# Varying a nanobody against a fungal N-terminal glutamine amidohydrolase

The target is protein N-terminal glutamine amidohydrolase from Mucorales.

Target sequence: MNHLNQSEPLNLAKQDLIYTRCYCEENIYMLCKLISEKDEPSLEFCNVVFISNPNKTIPVWSQTACVDAYPVVWDYHVILYYYDNVRSVVYDFDSILPFPCASEEYVKKSFYPNLVIPDMFKRYSRLIPAVDYLRGFASDRSHMLKDGLYHAPPPTYPAIKTPKNTMNLPEYIDMEYTVDPIYGVVVDENTFFKALQYRT

Starting nanobody, numbered sequentially like the target: QVQLVESGGGLVQAGGSLRLSCAASGFTFDIVAAYWYRQAPGKEREWVAAINGEDNLTEYADSVKGRFTISRDNAKNTVYLQMNSLKPEDTAVYYCYVFVFAFYWGQGTQVTVSA

Predicted starting complex, target first:
Amino acid sequence: MNHLNQSEPLNLAKQDLIYTRCYCEENIYMLCKLISEKDEPSLEFCNVVFISNPNKTIPVWSQTACVDAYPVVWDYHVILYYYDNVRSVVYDFDSILPFPCASEEYVKKSFYPNLVIPDMFKRYSRLIPAVDYLRGFASDRSHMLKDGLYHAPPPTYPAIKTPKNTMNLPEYIDMEYTVDPIYGVVVDENTFFKALQYRT
Amino acid sequence: QVQLVESGGGLVQAGGSLRLSCAASGFTFDIVAAYWYRQAPGKEREWVAAINGEDNLTEYADSVKGRFTISRDNAKNTVYLQMNSLKPEDTAVYYCYVFVFAFYWGQGTQVTVSA
Repeated sequence: MNHLNQSEPLNLAKQDLIYTRCYCEENIYMLCKLISEKDEPSLEFCNVVFISNPNKTIPVWSQTACVDAYPVVWDYHVILYYYDNVRSVVYDFDSILPFPCASEEYVKKSFYPNLVIPDMFKRYSRLIPAVDYLRGFASDRSHMLKDGLYHAPPPTYPAIKTPKNTMNLPEYIDMEYTVDPIYGVVVDENTFFKALQYRT
Repeated sequence: QVQLVESGGGLVQAGGSLRLSCAASGFTFDIVAAYWYRQAPGKEREWVAAINGEDNLTEYADSVKGRFTISRDNAKNTVYLQMNSLKPEDTAVYYCYVFVFAFYWGQGTQVTVSA
């Protein structure tokens, strides 16, 4: 349905969303928060995805930060995945691809699944139900401080905290296995592509 | 399509035992992670137990540690919750929650523990 927003399951306009450069985990948090406030039933179809590896060297193509045809190498990256058994789309604030992007296109153009990459660049993913991310995520933004200065200007809204935590971002970035539900599940890339409904 | 069928709930006296099962079907992949949640009337749904990874690492809410045991049989795509030394405060609807290639909720099974 090309004229009734049939390709956009959440009826979102990227330019109207909260965005802070270099704070992808908070940009996705604020997107989940907006969904919970405006369309709470749709939140059950949303999963937050942290992409990283032990070396903090994950290559991603089709990013605004890419130069020419080369990938950007992130230490981690955070996206939102929406899947309601009918539509399968990715919201990536830092991509040049559509917002949202069909999962098949996102995978092909962001990860080049047929390209063999060295093990040190191999990507792992943590998938967290959006409701659990909203309940559990906290950051005092200390990861952006170096010698008392922020590497990039922080968001203007107060730091995200929970009753139990003021900073658990490292637990989301770490691709080791955990059992606490607020951290979701860690999967290898083949399982991640299957989760995105990508045929390999 | 993925289907989850919970069973094993019912009425039991305090101090008794029940074994819940969650049989998953409609897919060709192993269950990556599984959880049990419960919801008592008028309360929010709460996490009870988790089993995750190839090593079957487990964790439990403090209120059930030592009394409940989560397990799974990947050959049968089934997750279990063995509940021992049941207390009236364990009365709730128990929900299976699994990750295969997405997260899926079961429909719930009632557990009622009488004094």

All structures and outcomes here are computed predictions, not laboratory measurements.

## 1. G53F

The first substitution was G53F in the nanobody's CDR2, where the glycine only grazed target Y177. Predicted binding was improved, and the variant became the running best.

The phenylalanine made no lasting contact with the target, so contacts do not explain the gain. Replacing a flexible glycine may have steadied the loop.

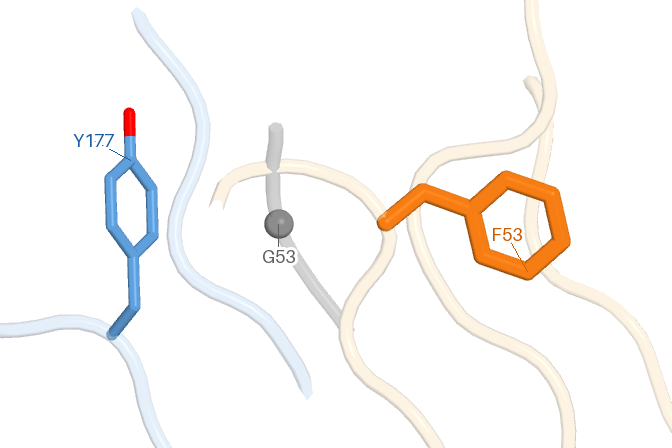
G53F near target Y177, with the old side chain in gray, the new one in orange and target residues in blue. Here and below, any dashes link polar atoms that lie close in one sampled model; the description keeps to bonds found in a majority of the models.

## 2. A50T and Y97R

This variant combined A50T in CDR2 with Y97R in CDR3. The alanine had rested against target V179, and the tyrosine had brushed target P129. The pair was computed to be favorable, and both were carried forward.

T50 kept the contact with V179 and added a hydrogen bond to its backbone, which suits a small side chain bearing both a methyl and a hydroxyl. R97 lay against P129 and formed a salt bridge with target D132. Either substitution could have supplied the gain.

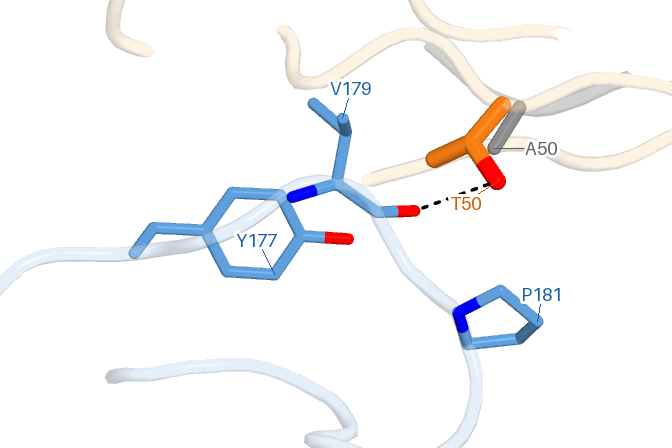
A50T with target Y177, V179 and P181.

## 3. T50F

T50F put an aromatic ring in place of the threonine hydrogen-bonded to target V179. Computed binding went down sharply, and T50 stayed.

The variant could not be placed on the target with confidence. Phenylalanine cannot make that hydrogen bond, and it was probably too large for a site that had accommodated alanine and threonine.

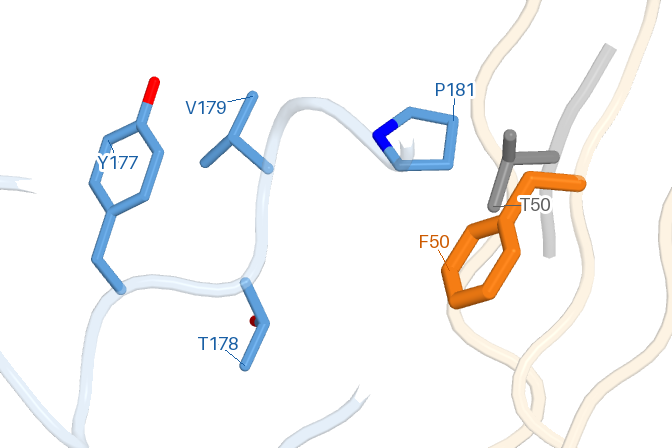
T50F with target Y177, T178, V179 and P181.

## 4. F103R

In CDR3, F103 lay against target N47, L127, P129 and V185, all in strands. With F103R, the nanobody was expected to be a much weaker binder, and the substitution was dropped.

No reliable binding position emerged. This patch is mostly nonpolar, so a flexible, charged arginine was probably a poor replacement for the ring that covered it.

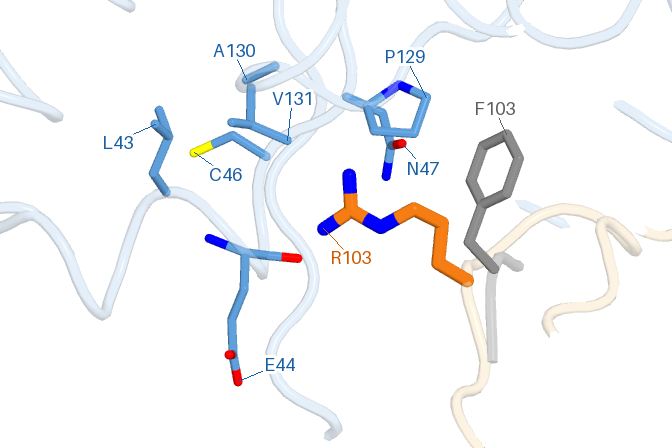
F103R, laid onto the earlier design's pose, with target L43, E44, C46, N47, P129, A130 and V131.

## 5. V32K

V32K introduced a charge in CDR1, where the valine made only glancing contact with target V185, V186 and V187. The variant ranked better and took over as the running best.

The lysine merely brushed target T191, while nanobody D55 in CDR2 came to rest on target Y177. The benefit may therefore have come indirectly, through a small shift in how the loops sat.

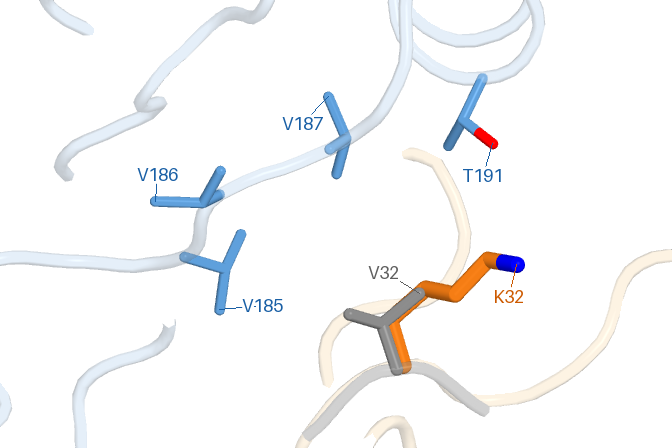
V32K with target V185, V186, V187 and T191.

## 6. N52S and F99Y

N52S shortened a CDR2 residue that leaned on target Y177. F99Y added a hydroxyl to the CDR3 ring covering target L127, V185 and V187. Together they greatly reduced predicted binding, and neither was kept.

The modelled complex was too uncertain to yield contacts. Burying a hydroxyl among leucine and valine side chains is often costly, but N52S may also have contributed.

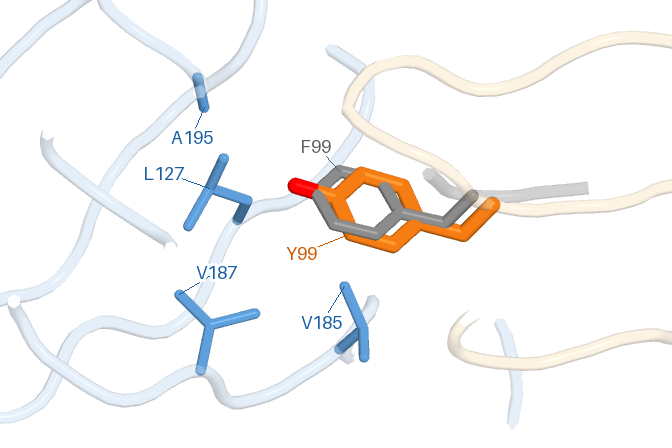
F99Y with target L127, V185, V187 and A195.

## 7. A33I and N52S

N52S, at the residue beside target Y177, was next paired with A33I in CDR1, where the alanine just reached target V185. The variant ranked worse and was set aside.

I33 made fuller contact with V185, and nanobody F101 settled against target T191 and K194. S52, however, lost Y177 and only skimmed target V179. That loss or crowding by the isoleucine could explain the decline. Since N52S was compatible with a defined pose here, F99Y became the likelier cause of the previous, larger drop, though it was never tested alone.

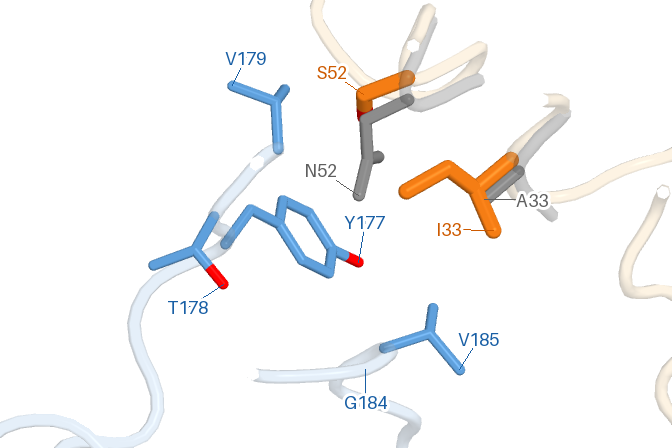
N52S and A33I with target Y177, T178, V179, G184 and V185.

## 8. F29L and R97Y

F29L changed a CDR1 residue that rested on target K194. R97Y restored the original tyrosine in place of the arginine contacting target P129 and D132. Predicted binding was essentially unchanged, and the running best stood.

L29 had no steady partner, and Y97 only grazed P129, with no salt bridge. Meanwhile, nanobody F101 engaged target T191 and K194, and nanobody F103 engaged target N47. These contacts may have compensated, or the salt bridge may have been worth little, as is common near solvent.

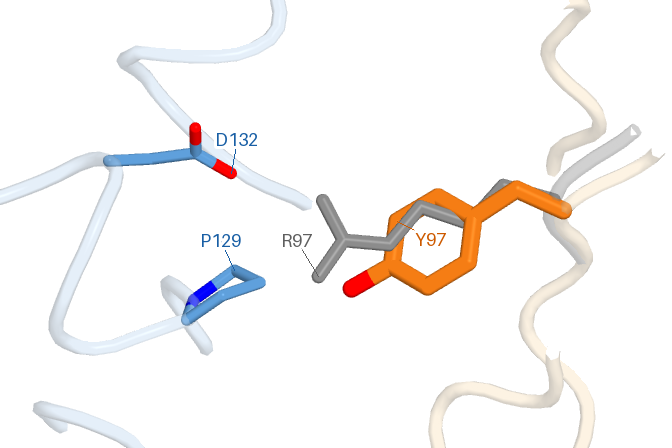
R97Y with target P129 and D132.

## 9. D55E

D55E lengthened the acidic CDR2 side chain lying against target Y177. The variant ranked about level with the running best and was not adopted.

E55 kept the contact with Y177. In this setting, the loop apparently had room for an extra methylene but gained nothing from it.

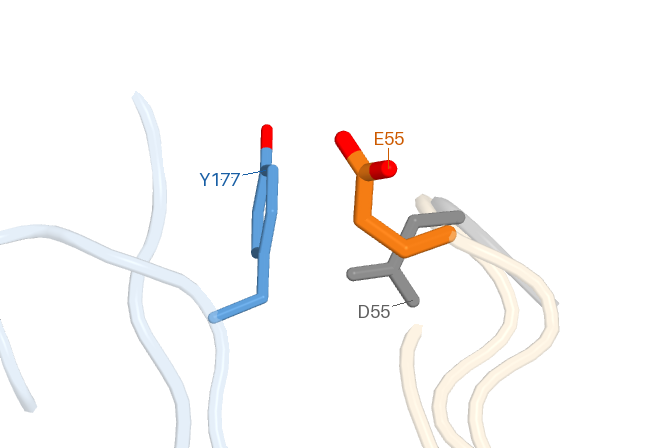
D55E with target Y177.

## 10. A33L

A33L, on its own, enlarged the CDR1 alanine that lightly touched target V185. It was computed to be strongly unfavorable, so A33 remained.

The leucine pressed against V185, nanobody Y37 reached target P181, and nanobody F101 met target T191 and K194. But nanobody F29 lost K194, and nanobody D55 lost target Y177. As may have happened with isoleucine, the added bulk probably made a local contact at the expense of the overall fit.

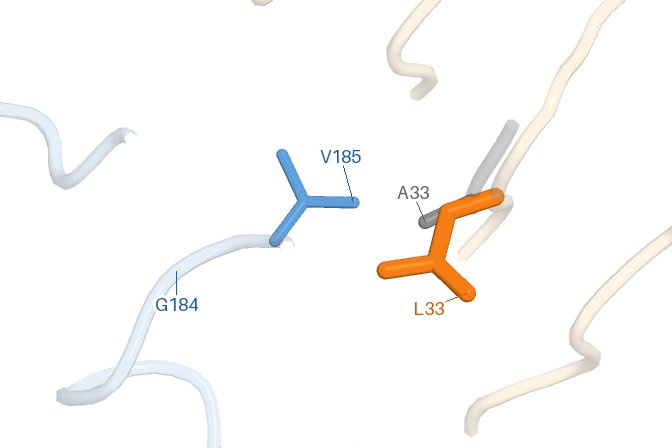
A33L with target G184 and V185.

## 11. V100I

V100I added a carbon to a CDR3 valine that was in marginal contact with target T191. Computed binding went down, and the valine was retained.

I100 found no stable contact. Nanobody F101 and A102 now touched target Y83, and nanobody F29 reached target Y198, while nanobody D55 left target Y177. The substitution seemed to shift the nanobody into a less favorable position despite those new contacts.

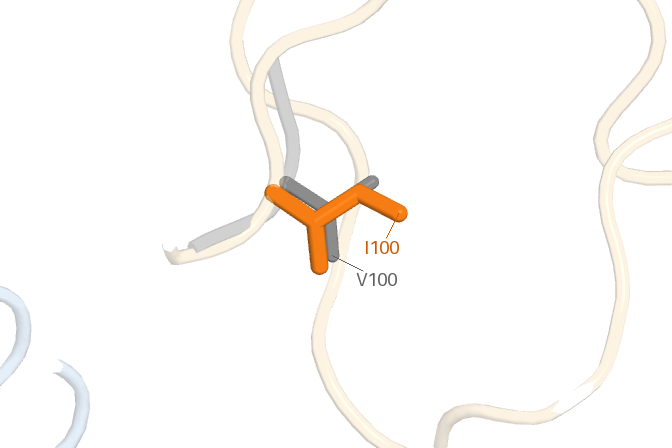
V100I, with no target residue close enough to be drawn.

## 12. F29S

F29S replaced the CDR1 ring on target K194 with a small polar side chain. Predicted binding stayed about the same, leaving the running best in place.

The serine did not hold on to the target, but nanobody F101 again took up contact with target T191 and K194. Together with the variant containing F29L, this suggested that F29 was dispensable, perhaps because CDR3 could cover the same helix.

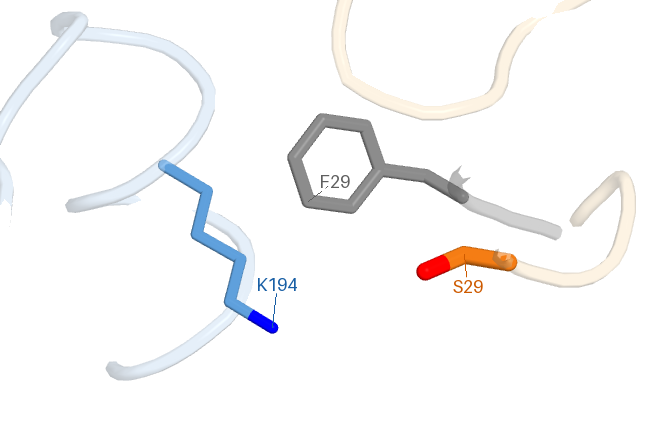
F29S with target K194.

## 13. T50M

T50M placed a long, flexible side chain where threonine had contacted target V179 and bonded to its backbone. The variant ranked far worse and was discarded.

M50 lacked the hydrogen bond and only skimmed target T178 and V179. Nanobody E54 and D55 both lost target Y177, and nanobody F29 lost target K194, although nanobody F101 gained T191 and K194. Like phenylalanine, methionine was probably too big to let CDR2 sit close to this target loop. A missing hydrogen bond seemed an incomplete explanation, since the original alanine had lacked it too.

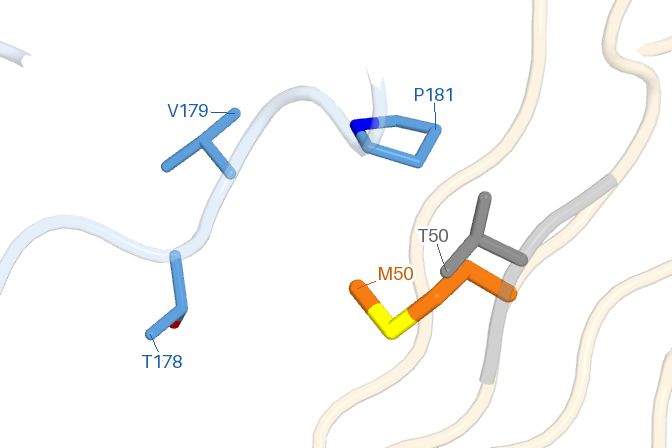
T50M with target T178, V179 and P181.

## 14. T58V and F101L

T58V altered a CDR2 threonine that brushed target V179. F101L altered a CDR3 ring that, in the running best, only grazed target K194, A195 and Q197. This variant was expected to be a stronger binder and became the running best.

V58 remained at the edge of V179, whereas L101 nestled against K194 and A195. Leucine may fit better against alanine and the nonpolar stem of lysine than a rigid ring does. The contacts pointed to F101L, but the two substitutions were not separated.

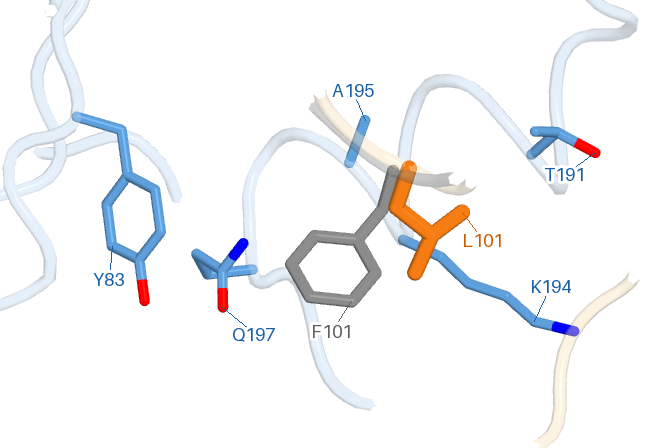
F101L with target Y83, T191, K194, A195 and Q197.

## 15. D55E

D55E was tried again, now alongside V58 and L101, with the aspartate still resting on target Y177. Predicted binding was greatly reduced, and D55 stayed.

E55 lost Y177, as did nanobody E54. Nanobody N52 lost a hydrogen bond to the backbone of target T178, and nanobody F29 left target K194. The same substitution had been neutral earlier, so its effect seemed to depend on context. CDR2 may now have sat in a way that left less tolerance for the longer side chain.

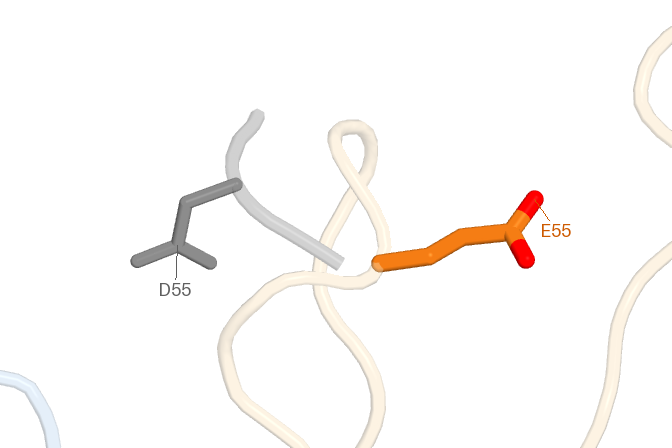
D55E, with the old binder laid onto the new pose and no target residue close enough to be drawn.

## 16. D55N and E59W

D55N removed the charge from the residue on target Y177, and E59W put a large ring in place of the glutamate on target V179. The combination was computed to be highly unfavorable and was not carried forward.

W59 still contacted V179, but N55 lost its hold on the target. Nanobody T50 lost both its packing and its hydrogen bond with V179, and nanobody N52 lost its bond to target T178. The tryptophan may have displaced CDR2, though D55N could share the responsibility.

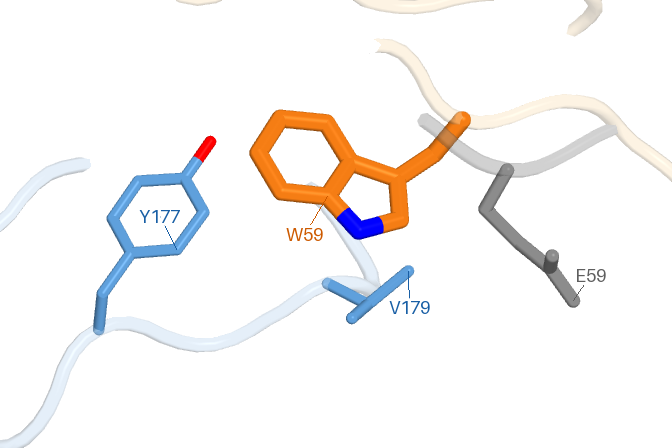
E59W with target Y177 and V179.

## What the predictions favor

The best design overall was variant 14, carrying V32K, A50T, G53F, T58V, Y97R and F101L. It ranked far better than the start, and its interface was predicted with confidence.

Final sequence: QVQLVESGGGLVQAGGSLRLSCAASGFTFDIKAAYWYRQAPGKEREWVATINFEDNLVEYADSVKGRFTISRDNAKNTVYLQMNSLKPEDTAVYYCRVFVLAFYWGQGTQVTVSA

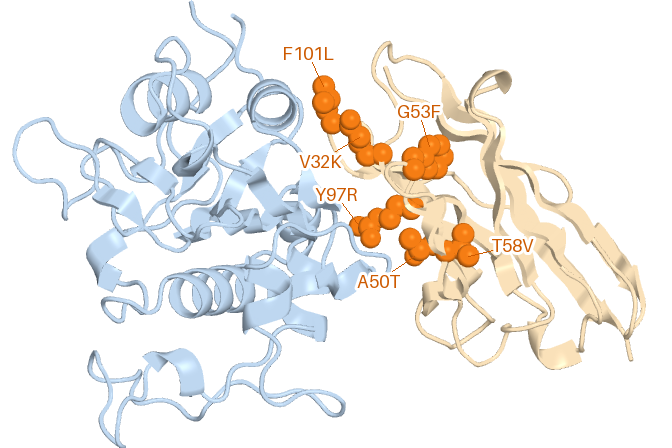
The final complex, with the target in pale blue, the nanobody in pale orange and side chains that differ from the start as orange spheres.

At the target loop from Y177 to V179, the predictions favored a close-fitting CDR2. Nanobody T50 and N52 hydrogen-bonded to the backbone of target V179 and T178, respectively. Nanobody E54 and D55 lay against Y177, and E59 against V179. Nearby, the framework's W47 and CDR1's Y35 covered target P181.

On the target's strands, the predictions favored nonpolar rings: nanobody F99 over L127, V185 and V187, and nanobody F103 over L127, P129 and V185. The best design also placed L101 against the target helix at K194 and A195. Nanobody F29 and the salt bridge from R97 to target D132 appeared more negotiable.

The predictions argued against bulky side chains at nanobody positions 33 and 50, isoleucine at 100, arginine at 103 and, in the final setting, glutamate at 55. N52S, F99Y, D55N and E59W also call for caution, though each was tested only in combination. Above all, they favored keeping the strands covered by nonpolar side chains and avoiding new contacts that cost CDR2 its hold on the target loop.